# Fitting a nanobody to a DUF2922 protein

How does a binder grip a surface where exposed strand backbone, greasy side chains and charges of both signs lie side by side? That is the problem posed by this site on a DUF2922 domain-containing protein from Sporosarcina. Every structure and outcome here is computed, and none is measured in an experiment.

Target: MSEFQITLHFNDNESFIMNLPASSLEDASVKVTQMIQDKHIHQDIKKDSYIKGYNLGMVQRFHVSNR

Starting nanobody: QVQLVESGGGLVQPGGSLRLSCVASGFTVRGFNINWFRQAPGKEREFVAGVIGTRGYTYYADSVKGRFTVSRDDAKNTVYLQMNSLKPEDTGVYYCKRYATEPEDDLWGQGTQVTVSS

A model of the two together, with the target as the first chain:
């Protein structure tokens, strides 16, 4: 399994990062799509800077890349 | 301070069960992506199972689907790994991990040893 970075784009012209292991780009995309459909809130952290939470149900678009 | 601490490892016979705990301190697990990884001697760490988001979306490596269950107790700030039908190939050190934006900020526990042997 490899690690993937998902860049999430919202209405406010902001983009945010979600990372997870998956077997392929397609597998990562399927997992993210299901979380978006289920309207999960995801938390992202940058050490010594911030913790941010996102309502995945509000994602406008995303792309998946290798981490 | 901020840490993850695994426990519950041990020696078990094939077909047996163990429950691992990953206790978080200094942050709340709810909403983060918390994963279990394992490492056998001479091998790279490999993904086992994870739980992510406030609703607790769970996902698994193919090698453990149907045998392992990840769960989260928000009140105890703990993530569990229930391991059933254990096989010798499940032997290794089991780590929990919190993903961050940057790999250098990922938080790892120190691990707990699981040995499946007759």
């Amino acid at each position: 399994m490899s690690e993937f970075q998902i860049t999430l784009h919202f209405n406010d012209n902001e983009s945010f990062i979600m990372n997870l292991p998956a077997s392929s780009l397609e597998d990562a995309s399927v997992k993210v799509t299901q979380m978006i459909q289920d309207k999960h809130i995801h938390q992202d952290i940058k050490k010594d800077s911030y913790i941010k939470g996102y309502n995945l149900g509000m994602v406008q678009r995303f792309h998946v890349s290798n981490r | 301070q901020v840490q993850l601490v695994e426990s519950g490892g041990g020696l078990v016979q094939p077909g047996g069960s163990l429950r691992l705990s990953c206790v978080a301190s200094g942050f709340t697990v709810r909403g983060f992506n918390i994963n279990w990884f394992r490492q056998a001697p001479g091998k790279e760490r490999e993904f086992v199972a994870g739980v992510i988001g406030t609703r607790g979306y769970t996902y698994y490596a193919d090698s453990v689907k149907g045998r392992f269950t990840v769960s989260r107790d928000d009140a105890k700030n703990t993530v569990y790994l229930q391991m059933n039908s254990l096989k010798p190939e499940d032997t290794g050190v089991y780590y929990c991990k919190r993903y961050a934006t940057e790999p250098e900020d990922d938080l790892w526990g120190q691990g707990t040893q699981v040995t499946v042997s007759s």

Numbering runs sequentially along each chain, not by an antibody scheme. Each round mutates the best design so far and is compared with it.

## Round 1: Ala100

In CDR3, Ala100 packs against the target's Ile45, and its backbone hydrogen-bonds to Asn19 and Arg67. What does valine do in its place?

Prediction: The variant is predicted to bind more weakly. No reliable pose emerges, perhaps because the larger side chain crowds those backbone bonds.

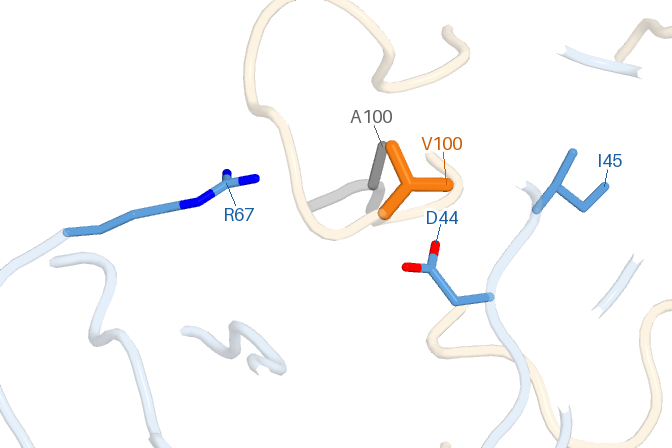
Valine (orange) in place of Ala100 (gray), with target Asp44, Ile45 and Arg67 (blue). Throughout, dashed lines are the polar contacts of just the one model drawn; only those that persist from model to model count as bonds in the text.

## Round 2: Tyr99

Next door, Tyr99 hydrogen-bonds to the target's Glu3 and lies against Glu3, Asn19, Leu20, Pro21 and Arg67. How does histidine fare in its place?

Prediction: Weaker binding is predicted, with the pose uncertain. The smaller ring probably cannot both cover this patch and reach Glu3.

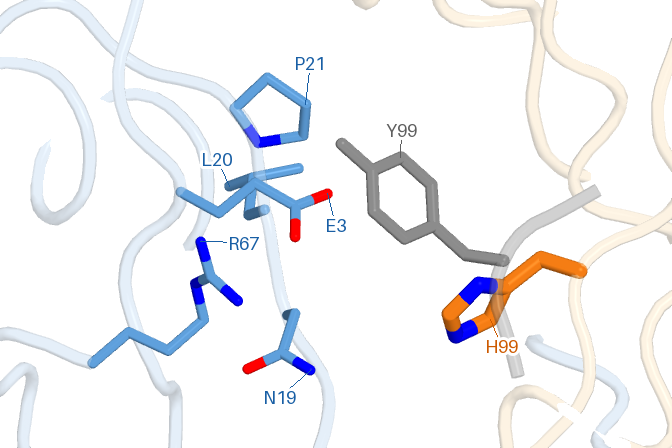
Histidine in place of Tyr99, with target Glu3, Asn19, Leu20, Pro21 and Arg67.

## Round 3: Asn33

Asn33, in CDR1, hydrogen-bonds to the backbone of the target's Asn19. What follows from isoleucine in its place?

Prediction: This design is predicted to bind more weakly and has no dependable pose. A branched hydrocarbon may sit poorly against polar backbone.

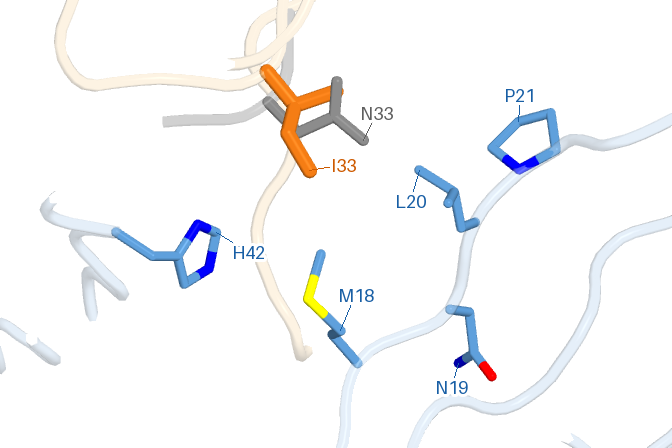
Isoleucine in place of Asn33, with target Met18 through Pro21 and His42.

## Round 4: Arg98

Arg98, in CDR3, rests on the target's Ile45. What about methionine in its place?

Prediction: Predicted binding is about the same. Methionine also rests on Ile45, suggesting that this contact needs no charge. The starting design stays.

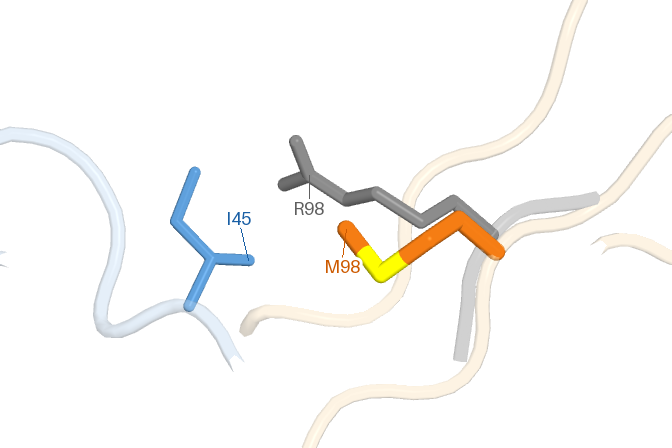
Methionine in place of Arg98, with target Ile45.

## Round 5: Asn35

Asn35, in CDR1, packs against the target's Pro21. What happens with tryptophan in its place?

Prediction: The nanobody is predicted to bind far more tightly, and the mutation is carried forward. Tryptophan spans the target's Leu20, Pro21 and Lys31, probably burying nonpolar surface that asparagine leaves open.

The pose also shifts. The binder's Phe27, Phe37 and Ile52 gain contacts with the target's Ile45, Pro21 and Lys31, respectively. Its Arg30 and Asn33 lose their hydrogen bonds, so the Asn33 bond is evidently dispensable in this pose.

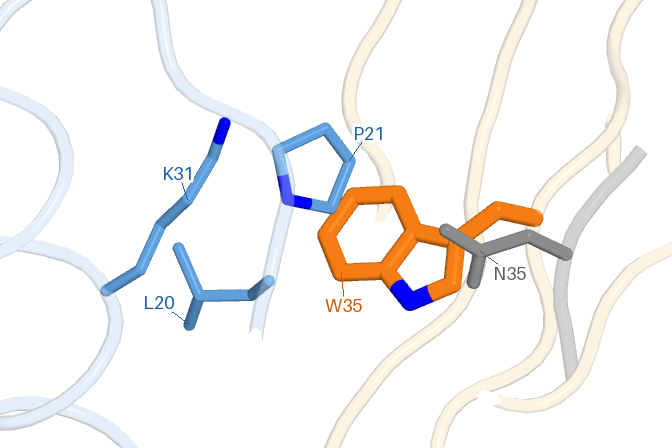
Tryptophan in place of Asn35, with target Leu20, Pro21 and Lys31.

## Round 6: Arg98

Arg98 now only grazes the target's Ile45. How does leucine do in its place?

Prediction: Little change in binding is predicted, and arginine stays. Leucine packs against Ile45, but as with methionine, that contact seems to matter little.

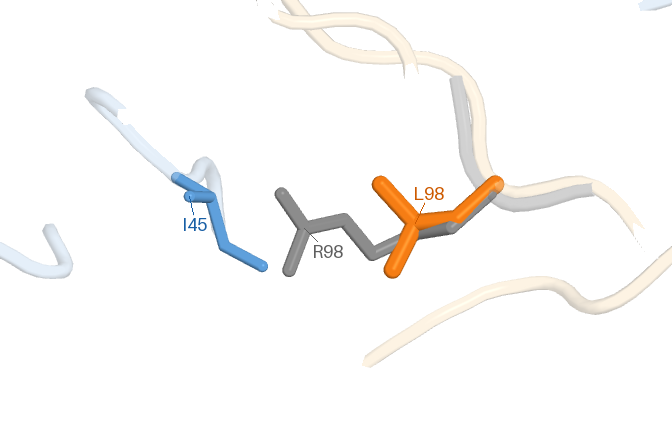
Leucine in place of Arg98, with target Ile45.

## Round 7: Tyr57

In CDR2, Tyr57 lies against the target's helical Gln34 and Asp38. What comes of arginine in its place?

Prediction: The variant is predicted to bind about as tightly, so tyrosine remains. Arginine keeps the Gln34 contact and forms a salt bridge with Asp38. Losses elsewhere may offset this: the binder's Trp35 and Ile52 leave the target's Lys31, and Gly31 loses its backbone bond to Gln43.

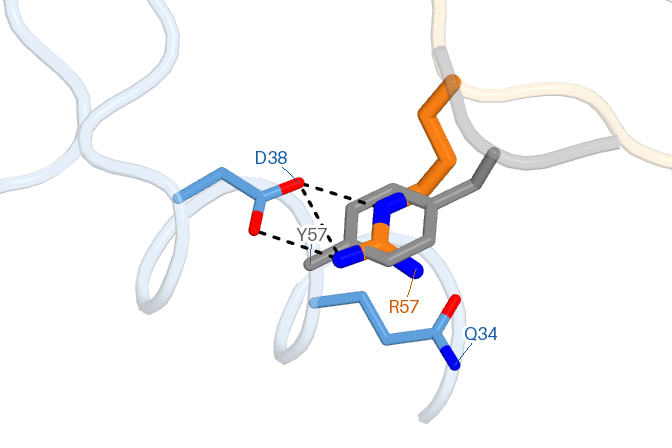
Arginine in place of Tyr57, with target Gln34 and Asp38.

## Round 8: Gly26

Gly26, in CDR1, just brushes the target's Ile45. What does arginine do in its place?

Prediction: Predicted binding hardly moves, and glycine stays. Arginine finds no lasting partner and probably points into solvent.

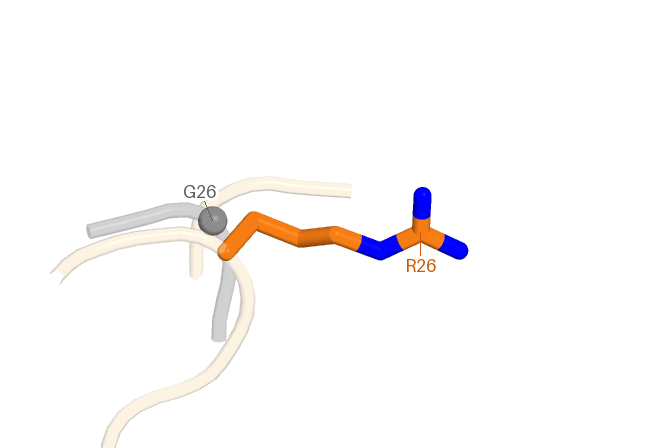
Arginine in place of Gly26, with no target residue near enough to draw.

## Round 9: Tyr99

Tyr99 still hydrogen-bonds to the target's Glu3 and covers Asn19, Leu20 and Pro21. What if glycine stands in its place?

Prediction: Far weaker binding is predicted, without a trustworthy pose. Removing the side chain presumably sacrifices both the packing and the hydrogen bond.

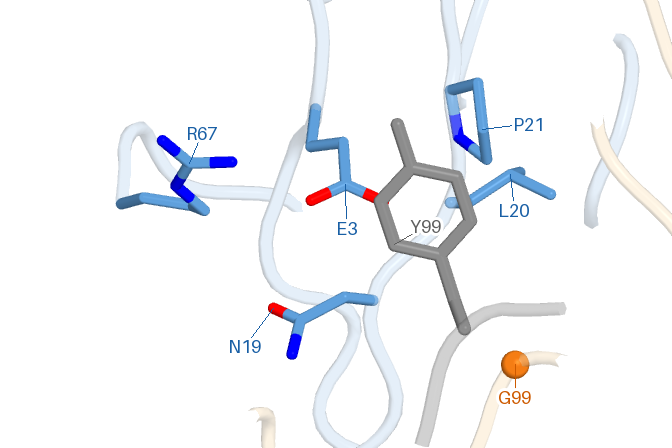
Glycine in place of Tyr99, with target Glu3, Asn19, Leu20, Pro21 and Arg67.

## Round 10: Pro103

Pro103, in CDR3, packs against the target's Arg67. How does lysine fare in its place?

Prediction: This variant is predicted to bind much more weakly. Lysine still touches Arg67, but it brings like charges together and may loosen a loop that proline stiffens. Although the binder's Arg55 gains a salt bridge, Asp105 loses one with the target's Lys46, and Trp35 leaves Leu20.

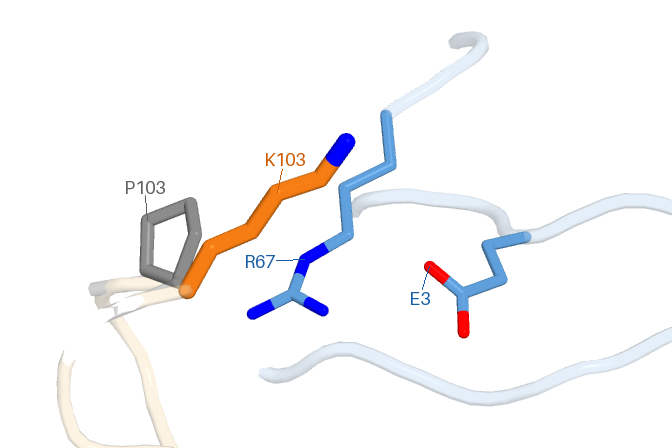
Lysine in place of Pro103, with target Glu3 and Arg67.

## Round 11: Ala100

The backbone of Ala100 still bonds to the target's Asn19 and Arg67. What happens with leucine in its place?

Prediction: The design is predicted to bind far more weakly, and its pose is unresolved. Together with valine, this suggests little room for bulk where the backbone approaches the target.

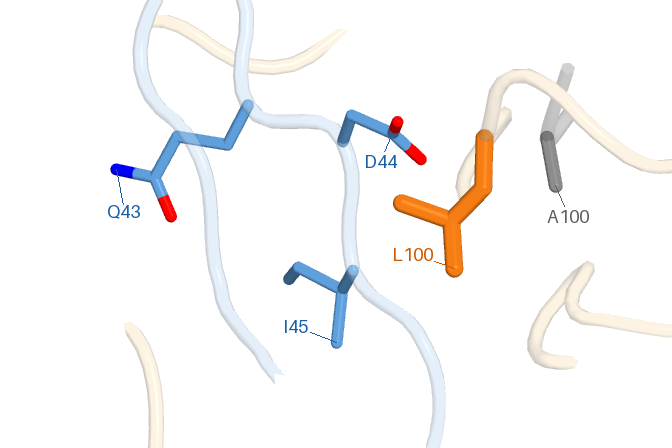
Leucine in place of Ala100, with target Gln43, Asp44 and Ile45.

## Round 12: Tyr99

Tyr99 bonds to the target's acidic Glu3 and packs along Asn19, Leu20 and Pro21. What about arginine in its place?

Prediction: Much weaker binding is predicted, with no convincing pose. Arginine could in principle pair with Glu3, but all three replacements suggest that this patch prefers tyrosine's broad ring and hydroxyl.

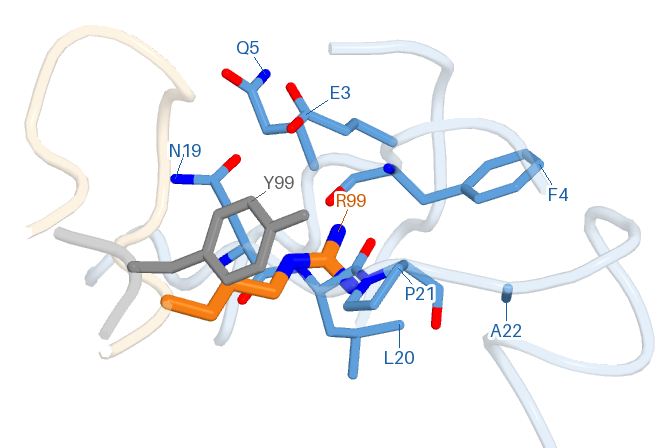
Arginine in place of Tyr99, laid onto the earlier design's pose, with target residues including Glu3, Asn19, Leu20 and Pro21.

## Round 13: Asp106

Asp106, in CDR3, forms a salt bridge with the target's Arg67. What follows from serine in its place?

Prediction: The nanobody is predicted to bind far more weakly and cannot be placed with confidence. Neutral serine probably leaves Arg67 uncompensated near the binder's positive Lys97.

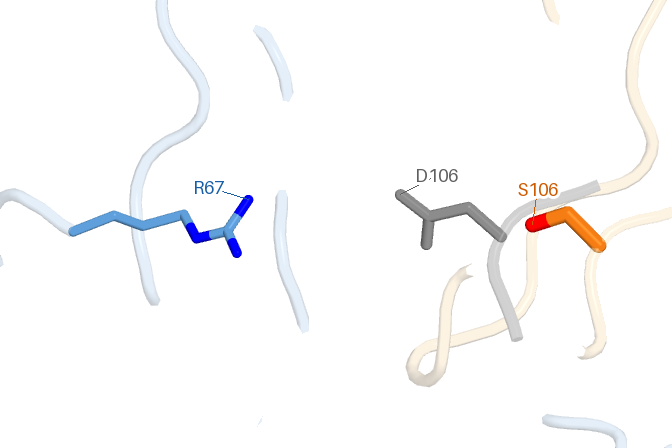
Serine in place of Asp106, with target Arg67.

## Round 14: Gly31

In CDR1, Gly31 makes a backbone-to-backbone hydrogen bond with the target's Gln43. What does alanine do in its place?

Prediction: Tighter binding is predicted, and alanine is carried forward. It keeps that bond, packs against Gln43 and adds a backbone hydrogen bond to the target's His42, which the binder's Phe32 now touches too. The methyl group may fill a small gap and steady the loop.

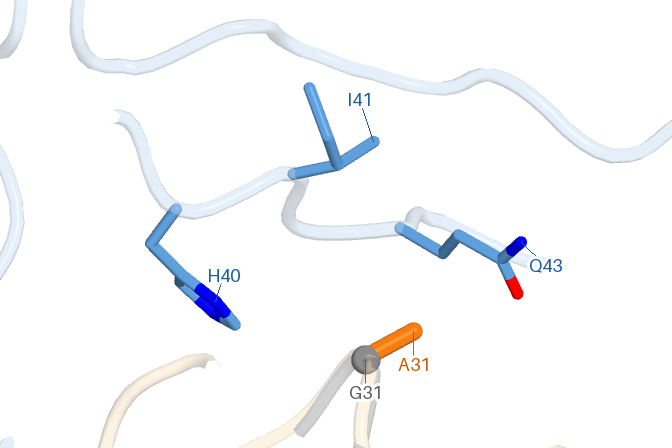
Alanine in place of Gly31, with target His40, Ile41 and Gln43.

## Round 15: Arg55

Arg55, in CDR2, holds the target's Asp38 through packing, a salt bridge and a hydrogen bond from its own backbone. How does alanine fare in its place?

Prediction: The variant is predicted to bind more weakly. Only the backbone bond survives, so the long, charged side chain apparently contributes.

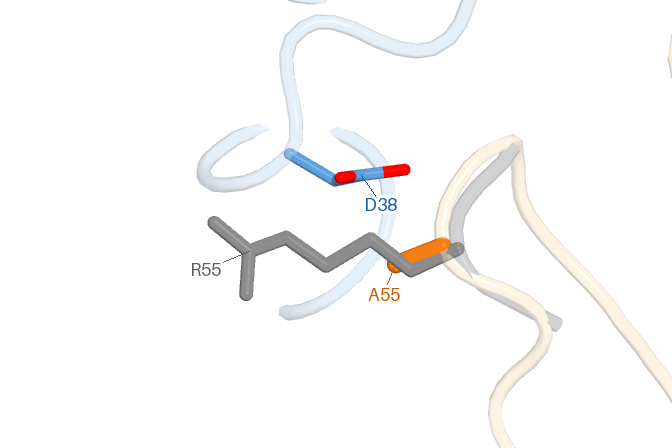
Alanine in place of Arg55, with target Asp38.

## Round 16: Gly53

Gly53, also in CDR2, scarcely reaches the target's Met35, Asp38 and His40. What happens with serine in its place?

Prediction: This design is predicted to bind more tightly, and serine is kept. It packs against Met35 and His40 and hydrogen-bonds to Asp38. A short hydroxyl side chain seems well suited to this partly polar gap.

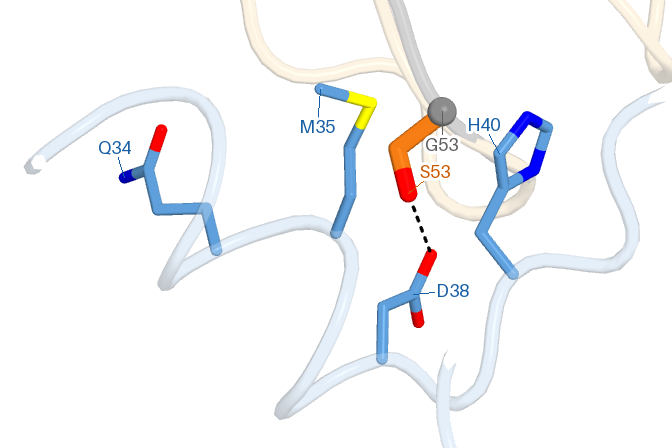
Serine in place of Gly53, with target Gln34, Met35, Asp38 and His40.

## What does this target want?

The best design overall has tryptophan in place of Asn35, alanine in place of Gly31 and serine in place of Gly53. It is predicted to bind far more tightly than the starting nanobody, and its interface is modelled with confidence.

Final nanobody: QVQLVESGGGLVQPGGSLRLSCVASGFTVRAFNIWWFRQAPGKEREFVAGVISTRGYTYYADSVKGRFTVSRDDAKNTVYLQMNSLKPEDTGVYYCKRYATEPEDDLWGQGTQVTVSS

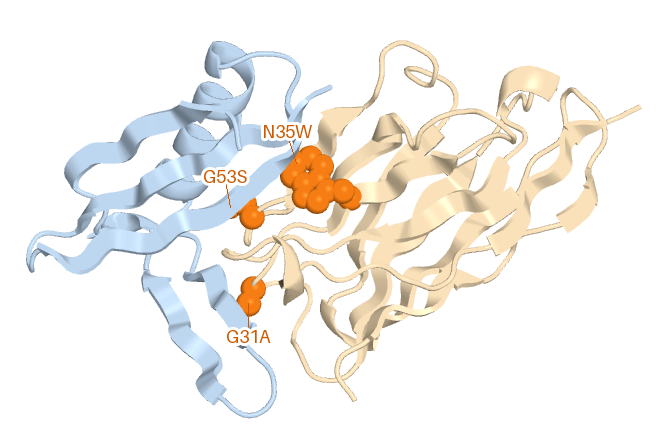
The final complex, with the target pale blue, the binder pale orange and the side chains that differ from the start as orange spheres.

The predictions favor broad aromatic side chains over the target's Leu20 and Pro21: the binder's Trp35, which also reaches Lys31, and Tyr99, which also bonds to Glu3. At close approaches they favor small ones: Ala31 beside the target's Gln43, Ser53 beside Asp38, and Ala100 where its backbone meets Asn19 and Arg67.

They also favor Pro103 and an acidic Asp106 facing the target's Arg67, and Arg55 against Asp38, although the final model shows packing there without the salt bridge. Binder positions 26, 57 and 98 tolerate the mutations tried, with no predicted gain.

By these predictions, avoid bulk at binder position 100, isoleucine at 33, lysine at 103, trimming Arg55, and giving up Tyr99 or the charge of Asp106.